Mutations in a minibinder directed at a SecDF P1 head subdomain domain-containing protein

The starting design was a helical minibinder of 69 residues that laid its second helix against strands and loops of the target, a SecDF P1 head subdomain domain-containing protein. Nothing was measured in a laboratory: every structure and every effect described here is a computed prediction.

Target sequence: MHRMVTWTACSVVFLCAGLVQAQAQLSIRAASPEPVEGWQRLQVEHSDRVVWVSPTAALTGSDIEQAQPEVRADGDTVIRVVFTDAGVNKLHDLTAAQLRKLIALVVDDKVIWAPTVMYIAEAAAKNNVLTGSGPHGLTQEEVERIMASLR

Starting design: MRKKKTIKELIEIFKEAQKEGDFFEFQFALEVLYELYKDGKITEEEYDKAFEKAQEIAKKGFAKDYKLR

The two are predicted to dock like this:
């Protein structure tokens, strides 16, 4: 009978260490349609597009102070966000660096959207909508994953 | 599959996004415009004219300060 749970205690410690790996993580990153050394090759959701994304998260979920899912008049699902003041400065810097290049909205190594930057975001660009590459904007799963990453 | 939009609707989106300072909405409308051209739904001339209109709208600037009203 000897409570052989001594090894069970080691297992409990092991399980606690495993919890660190479960959190969804939103980021906005520089991206490229061409291979870049050290960048991660990812497929854009709902498409055959492949992009390479920077290992550096230019913006993260901590740069978003408010987020609300919204169904627009055209039926597309988006998430309306308010960036922090620091987030707007980061978005300005990222879009300036990426003018006429790609950026990518990434959650858990999935590229939700990877637009070409056509203009530099100004300091007034705190209110934005995040969208996706699917036929109706973000899917419900994408909305849930993004919102979870912001809690 | 994305909801179909016309050039007229996209131009209104460009204007609204510029007025609101909404960077991502502007980029979304540019993507949809390109898809219309790629899918053969508009001509190259129509695409070029709409793209030039988007550039004119972007060059007018965006609101510098956020206002709560």
């Amino acid at each position: 009978m000897h409570r052989m749970v001594t090894w069970t205690a080691c297992s409990v410690v092991f399980l606690c260490a495993g919890l660190v790996q479960a959190q969804a993580q939103l980021s906005i990153r520089a991206a490229s349609p061409e291979p870049v050394e050290g960048w991660q090759r990812l497929q854009v959701e709902h498409s055959d597009r492949v992009v390479w994304v920077s290992p550096t998260a230019a913006l993260t979920g901590s740069d978003i102070e408010q987020a609300q899912p919204e169904v627009r008049a055209d039926g597309d699902t988006v998430i309306r966000v308010v960036f922090t003041d620091a987030g707007v400065n980061k978005l300005h810097d990222l879009t300036a660096a990426q003018l006429r290049k790609l950026i990518a909205l990434v959650v858990d190594d999935k590229v939700i959207w990877a637009p070409t930057v056509m203009y530099i975001a100004e300091a007034a660009a705190k209110n934005n909508v995040l969208t996706g590459s699917g036929p109706h904007g973000l899917t419900q799963e994408e909305v849930e994953r993004i919102m979870a990453s912001l809690r | 599959m994305r909801k179909k939009k016309t050039i007229k609707e996209l131009i209104e989106i460009f204007k609204e996004a510029q007025k609101e300072g909404d960077f991502f909405e502007f980029q979304f409308a540019l993507e949809v415009l390109y898809e219309l051209y790629k899918d053969g739904k508009i001509t190259e001339e129509e695409y070029d004219k709409a793209f030039e209109k988007a550039q004119e709208i972007a060059k007018k600037g965006f609101a510098k300060d956020y206002k709560l009203r």

Binder Phe24 sat among target Ile28, Phe83, Ile103, Trp113 and Leu130, and binder Phe23 rested on target Thr95, Tyr119 and Ala121. The backbones of both phenylalanines hydrogen-bonded to target Asn128. Binder Phe26, Leu30, Phe51 and Phe62 covered target Met118 and Tyr119, while binder Lys5 and Glu25 formed salt bridges with target Asp74 and Arg72, respectively. Each round mutated the working design, the best so far, and was compared with it.

In round 1, R2D was predicted to weaken binding. Arg2, in the binder's N-terminal loop, had hydrogen-bonded to the backbone of target Gly132. Aspartate is short and cannot donate such a bond, and its negative charge may suit this loop poorly, but the variant had no reliable pose in which to check this. Arg2 was kept.

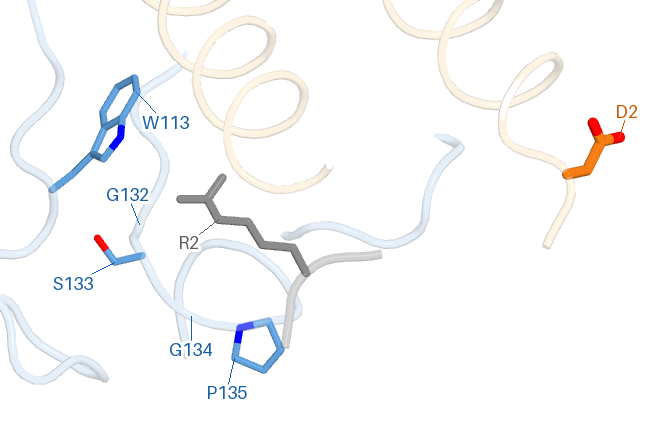
R2D near target Gly132 to Pro135, with the variant laid onto the earlier design's pose, the old side chain gray, the new one orange and target residues blue. The close-ups each come from a single predicted structure, whose polar contacts are dashed; the discussion ignores those that don't recur across predictions.

Round 2 tested R2K + E31D, which left predicted binding about the same. Both mutations kept the charge but altered the side chains that had hydrogen-bonded to target Gly132 and, from helix 2, to target Trp113. The variant could not be placed with confidence, so the fate of those bonds was unknown. It was not adopted.

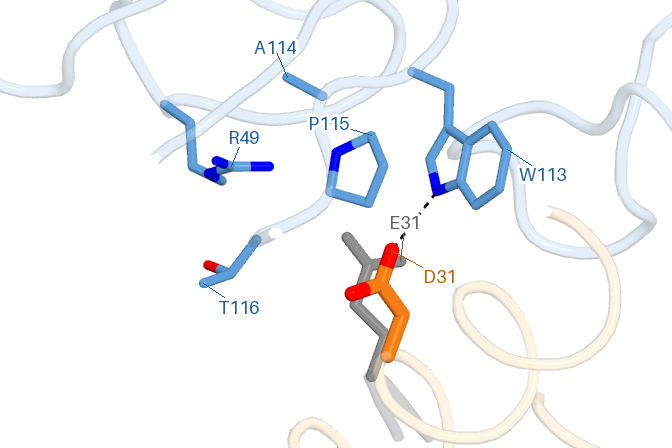
E31D with target Arg49, Trp113 and Pro115.

K41I, in round 3, also made little difference to predicted binding. Lys41 lay in a binder loop without lasting target contact, so a hydrophobic replacement presumably had nothing to engage, although the variant's pose was uncertain. The lysine stayed.

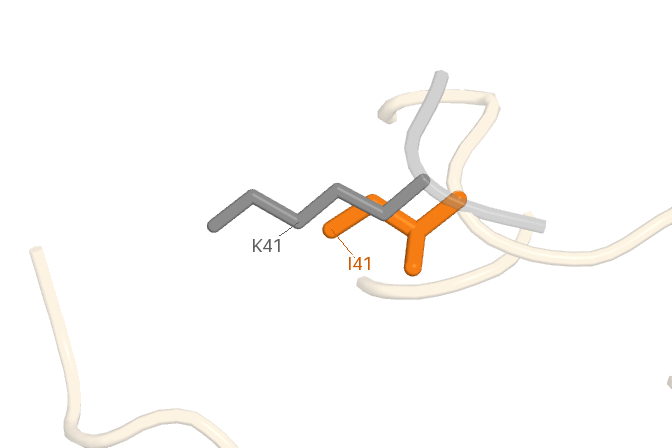
K41I, with no target residue close enough to be drawn.

Round 4 introduced F23Q + E25R, and predicted binding was essentially unchanged. The binder nevertheless sat differently. Gln23 lost the phenylalanine's packing on target Thr95, Tyr119 and Ala121, and Arg25 put a like charge where glutamate had paired with target Arg72. Neither new residue held a steady contact, so the tie said little about their fit in the original pose. The pair was set aside.

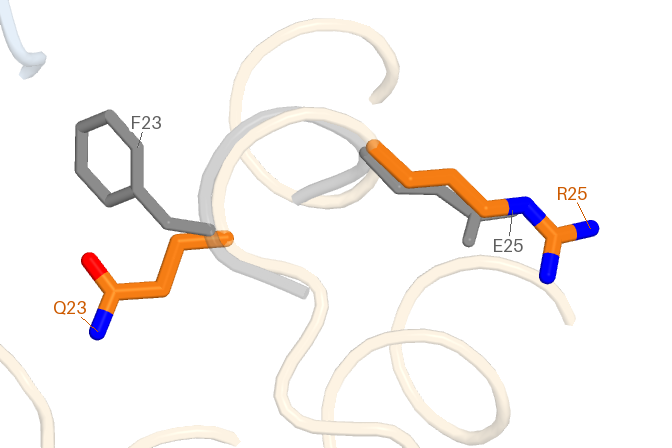
F23Q + E25R, with the old binder laid onto the new pose and no target residue close enough to be drawn.

With F51M in round 5, the binder was predicted to bind about as well as before. Phe51 in helix 3 had packed against target Met118, which the flexible methionine only grazed. Elsewhere, binder Asp22 gained a salt bridge with target Arg80. Either the ring contributed little or the changes offset each other. Phe51 remained.

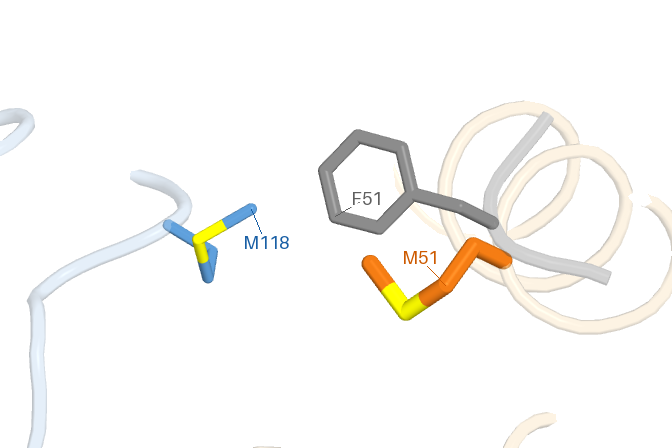
F51M beside target Met118.

F23V + F26Y, in round 6, was predicted to impair binding. Both helix 2 rings had rested on target Tyr119. Valine is smaller and less favorable in a helix, and tyrosine adds a hydroxyl that needs water or a partner. With no dependable pose, the loss could not be assigned to either mutation, and both were dropped.

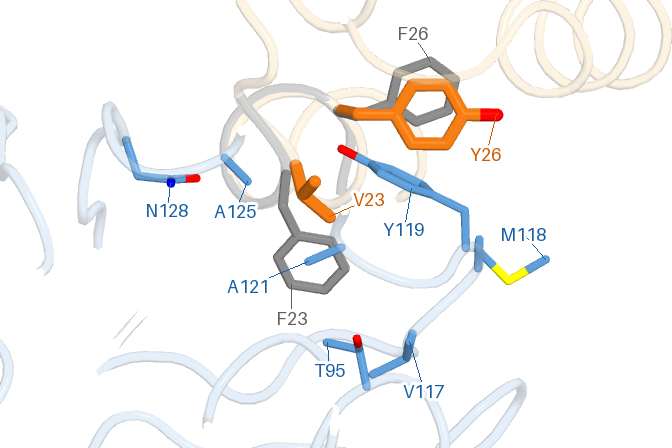
F23V + F26Y near target Thr95, Tyr119 and Ala121, with the variant laid onto the earlier design's pose.

Round 7 tried E25H, with no appreciable effect on predicted binding. Histidine replaced the salt bridge to target Arg72 with a hydrogen bond and packing against the same residue. Binder Glu20 and Asp22 also gained salt bridges with target Arg80, and the backbone of binder Phe62 bonded to target Glu122. A negative charge at position 25 thus seemed dispensable when other contacts stood in for it. Glu25 was retained.

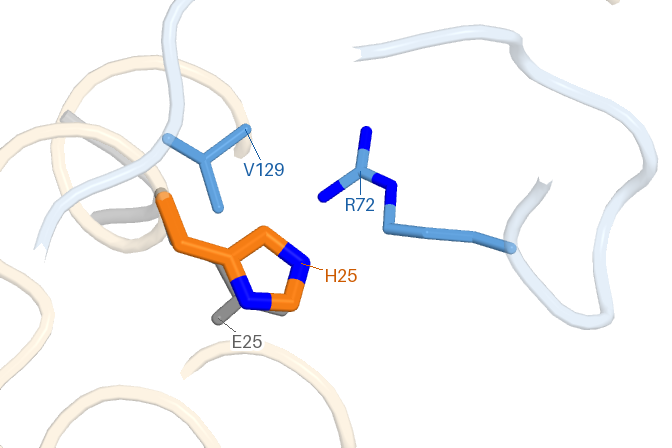
E25H with target Arg72 and Val129.

In round 8, the Q27R variant was predicted to bind more weakly. Gln27, on helix 2, had hydrogen-bonded to the backbone of target Met118. A longer, charged side chain may be hard to fit against this largely nonpolar stretch, though no trustworthy pose was available to show it. The mutation was discarded.

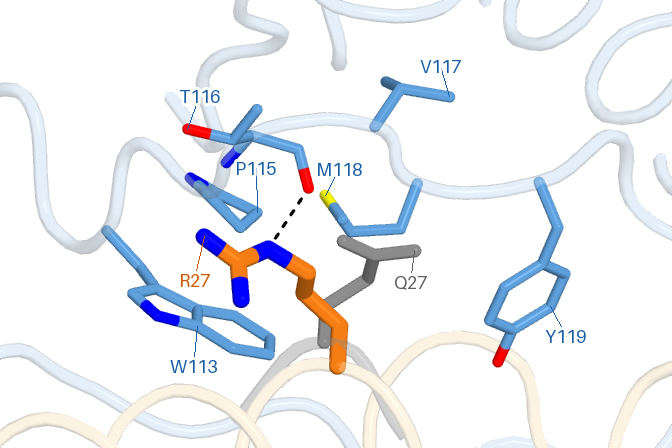
Q27R with target Trp113 and Pro115 to Tyr119.

E25Y + E31V, in round 9, was predicted to bind worse than the working design. It removed the two helix 2 carboxylates that had engaged target Arg72 and Trp113. Tyrosine is bulky, and valine offers no side-chain hydrogen bond, but the binder's placement was uncertain and either could have been responsible. Neither was kept.

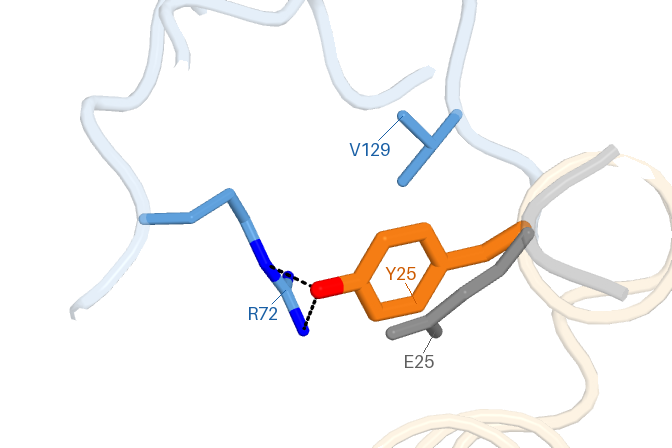
E25Y with target Arg72 and Val129.

Round 10 combined R2Y + E31N and produced no clear change in predicted binding. Both replacements could in principle still hydrogen-bond, although the pose was too uncertain to show whether they reached target Gly132 and Trp113. The result suggested that neither original charge was essential. The working design stood.

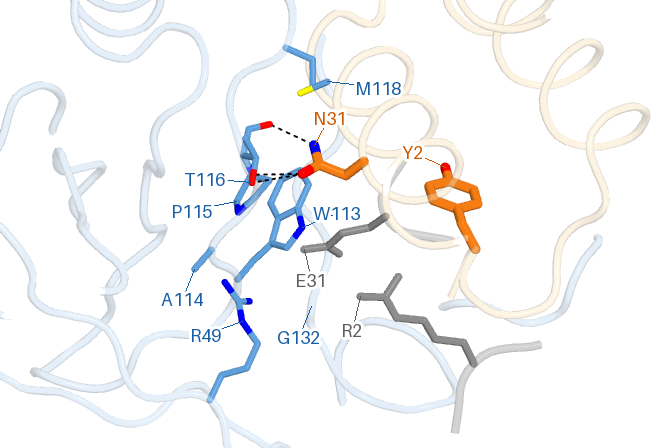
R2Y + E31N with target Trp113, Met118 and Gly132.

For D22S, in round 11, predicted binding stayed level. Asp22, in the loop just before helix 2, had packed on target Asn128. Serine hydrogen-bonded to that residue and packed on target Val129, while binder Glu20 paired with target Arg80. These contacts brought no net advantage, and the serine was not carried forward.

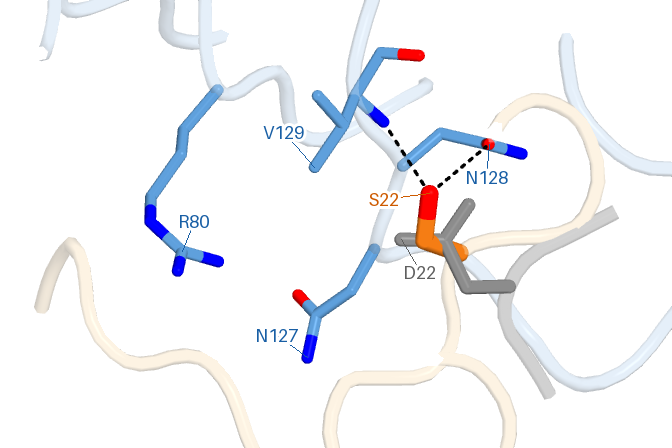
D22S with target Arg80, Asn128 and Val129.

K3V + G21L, in round 12, was predicted to neither strengthen nor weaken binding. Position 3, in the N-terminal loop, had no steady contact before or after. Leu21 packed on target Ala125, which glycine had only brushed, and in a shifted pose binder Gln27 bonded to the backbone of target Thr116. The added contacts apparently counted for little, and the pair was left out.

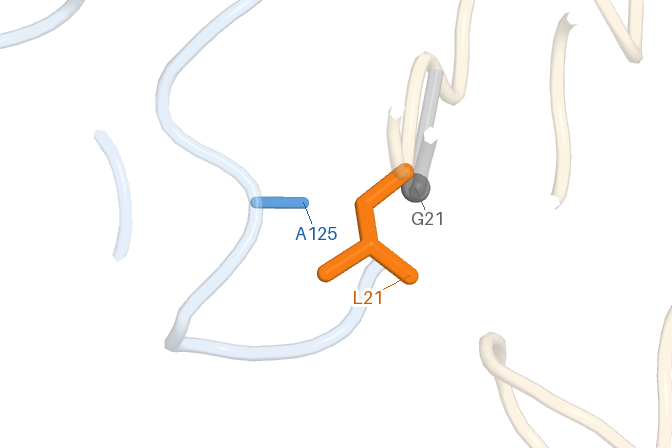
G21L beside target Ala125.

In round 13, D22N was predicted to strengthen binding greatly. Asparagine kept the packing on target Asn128, added packing on target Val129 and hydrogen-bonded to the Val129 backbone. The pose shifted, bringing binder Phe24 and Glu25 against Val129 as well. Unlike aspartate, an amide can donate a hydrogen bond as well as accept one. Since serine had also removed the charge and touched Val129 without benefit, the gain probably came from the amide's reach to the strand backbone and the accompanying reseating. This variant became the working design.

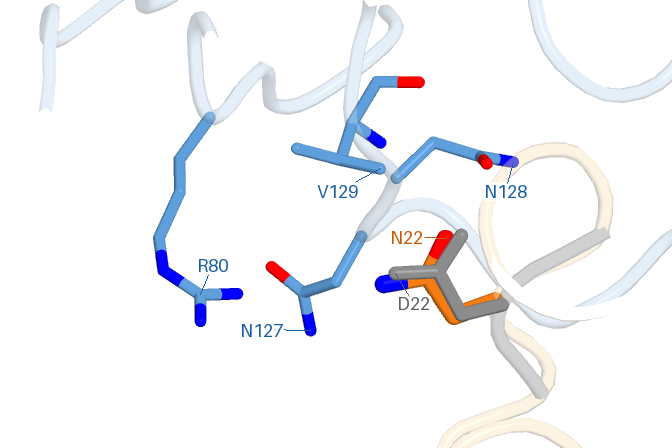
D22N with target Arg80, Asn128 and Val129.

Round 14 added F26Y + Q27I, and predicted binding hardly moved. Tyr26 packed on target Tyr119 as phenylalanine had. Ile27 gave up the glutamine's packing on target Val117 and Met118 and its bond to the Met118 backbone, lying instead on target Trp113 and Pro115. Binder Phe23 gained contact with Tyr119, while binder Phe24 left target Val129. Nonpolar packing may have compensated for the lost bond. The pair was not adopted.

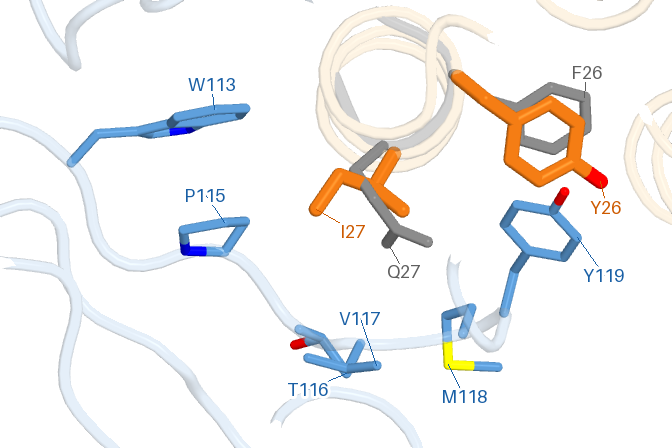
F26Y + Q27I with target Trp113, Pro115, Met118 and Tyr119.

L68F, in round 15, was predicted to weaken binding. Neither leucine nor phenylalanine at this position in the binder's C-terminal loop contacted the target consistently. Elsewhere, binder Phe23 gained packing on target Tyr119 and binder Gln27 a bond to the target Thr116 backbone, so the contacts did not explain the loss. Leu68 stayed.

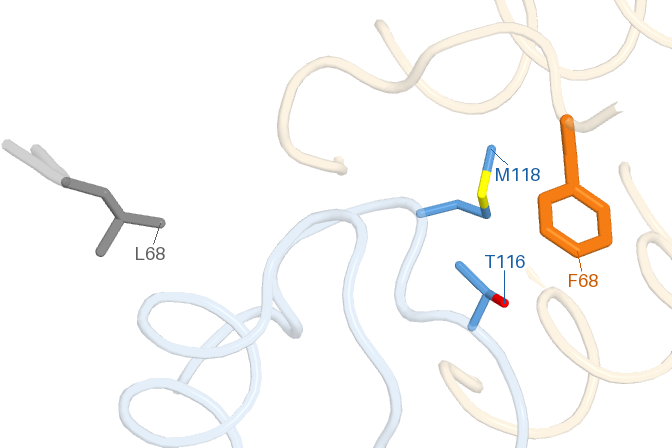
L68F near target Thr116 and Met118, with the old binder laid onto the new pose.

Round 16 tested A58M + L68F, which was predicted to impair binding severely. Met58, in the loop after helix 3, packed on target Tyr119 as alanine had, and Phe68 again found no steady partner. Binder Phe23 gained packing on target Leu91, Ile103 and Tyr119, but binder Phe24 and Glu25 lost target Val129, and binder Arg2 lost a bond to the target Ser133 backbone. The drop exceeded that of L68F alone, suggesting that methionine added to the cost in this pairing, perhaps by unsettling the fit at Val129. Both were rejected.

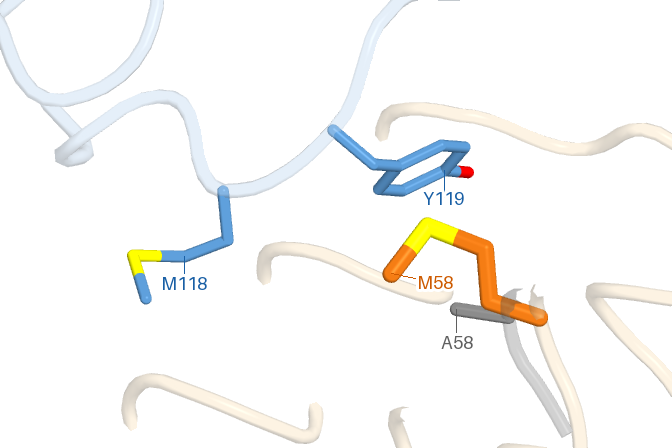
A58M with target Met118 and Tyr119.

With Q18E + A58E, in round 17, the binder was predicted to bind more tightly. Position 18, in helix 1, remained without steady target contact, and Glu58 kept the packing on target Tyr119. Binder Phe23, Glu31 and Phe62 gained packing on target Tyr119, Trp113 and Met118, respectively, while binder Leu30 left Tyr119 and binder Arg2 lost its bond to target Ser133. The benefit may have come from this repacking or from the added negative charge, and neither mutation could be credited alone. Both entered the working design.

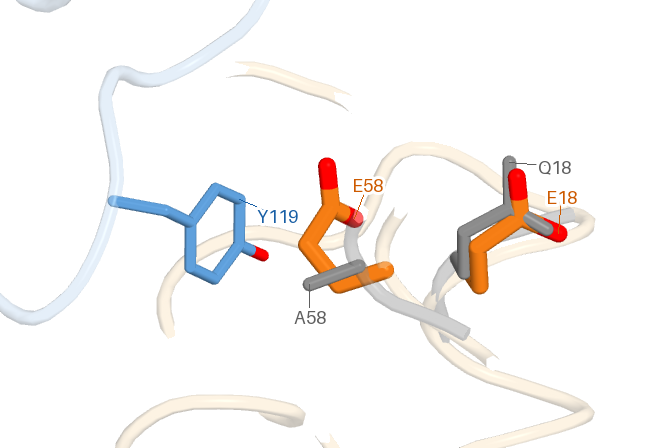
Q18E + A58E with target Tyr119.

E25S + A63L, in round 18, was predicted to bind far worse. The short serine lost the salt bridge to target Arg72 and the packing on target Val129, scarcely reaching either. Leu63, in the C-terminal loop, packed on target Met118 in place of alanine's backbone-to-backbone hydrogen bond with it. Binder Phe62 also lost Met118, and binder Arg2 its backbone bond with target Pro135, although binder Gln27 gained packing on target Trp113. Either mutation could have caused the drop, and neither was kept.

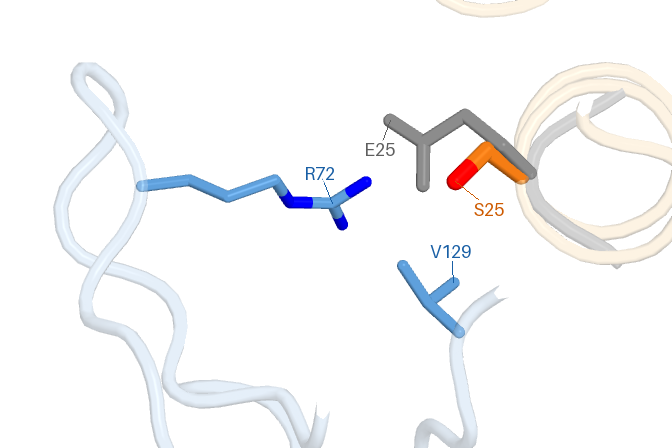
E25S with target Arg72 and Val129.

In round 19, M1V left predicted binding much as it was. The binder's first residue kept its backbone bond to target Asp76, traded a backbone bond with target Pro135 for one with target Asp74, and packed on target His136. Contacts made mainly through the backbone probably left the side chain with little influence. Met1 was retained.

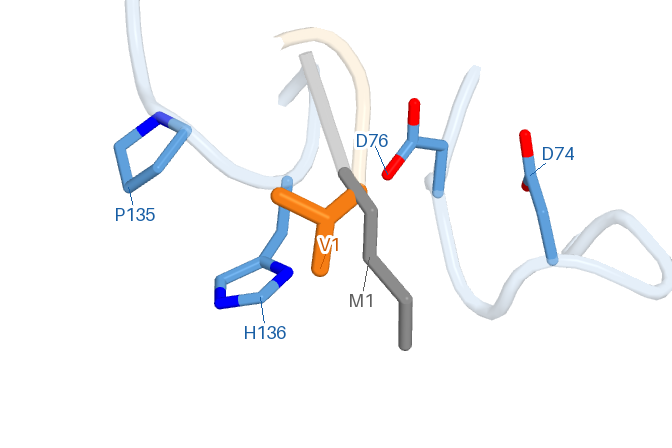
M1V with target Asp74, Asp76, Pro135 and His136.

The best design overall was that of round 17, carrying Q18E + D22N + A58E. It was predicted to bind far more tightly than the starting design, with a confidently modelled interface.

Final design: MRKKKTIKELIEIFKEAEKEGNFFEFQFALEVLYELYKDGKITEEEYDKAFEKAQEIEKKGFAKDYKLR

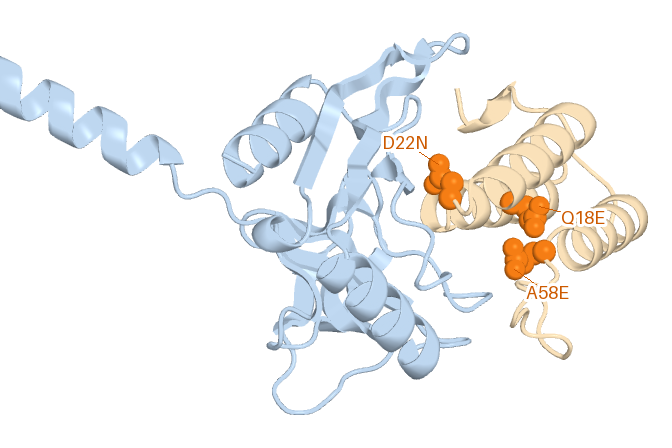
The whole final complex, with the target pale blue, the binder pale orange and side chains that differ from the start as orange spheres.

Taken together, the predictions favored a binder that seated the start of helix 2 against target Asn128 and Val129. The clearest preference was for asparagine at binder position 22, whose amide reached the Val129 backbone. Next to it, the aromatic Phe23 and Phe24 filled the target's hydrophobic surface and Phe28 lay on target Trp113, although positions 24 and 28 were never varied. Position 25 was best served by a side chain able to engage target Arg72, as glutamate and histidine did.

Target Met118 and Tyr119 were covered by an aromatic ring at binder position 26 and by nonpolar Leu30, Phe51 and Phe62, with Ala63 bonding to the Met118 backbone. Binder position 27 accepted glutamine or, alongside Tyr26, isoleucine, and position 31 accepted glutamate, aspartate or asparagine in the combinations tried. Glutamates at 18 and 58 were favored as a pair. At the edges, binder Arg2 held the target loop from Gly132 to Pro135, and binder Lys5 and Lys60 paired with target Asp74 and Glu122.

The predictions disfavored aspartate at binder position 2, arginine at 27 and phenylalanine at 68, especially with methionine at 58. They also disfavored F23V + F26Y, E25Y + E31V and E25S + A63L, each only as a pair. Hydrophobic replacements at peripheral positions 3, 21 and 41 offered no predicted gain.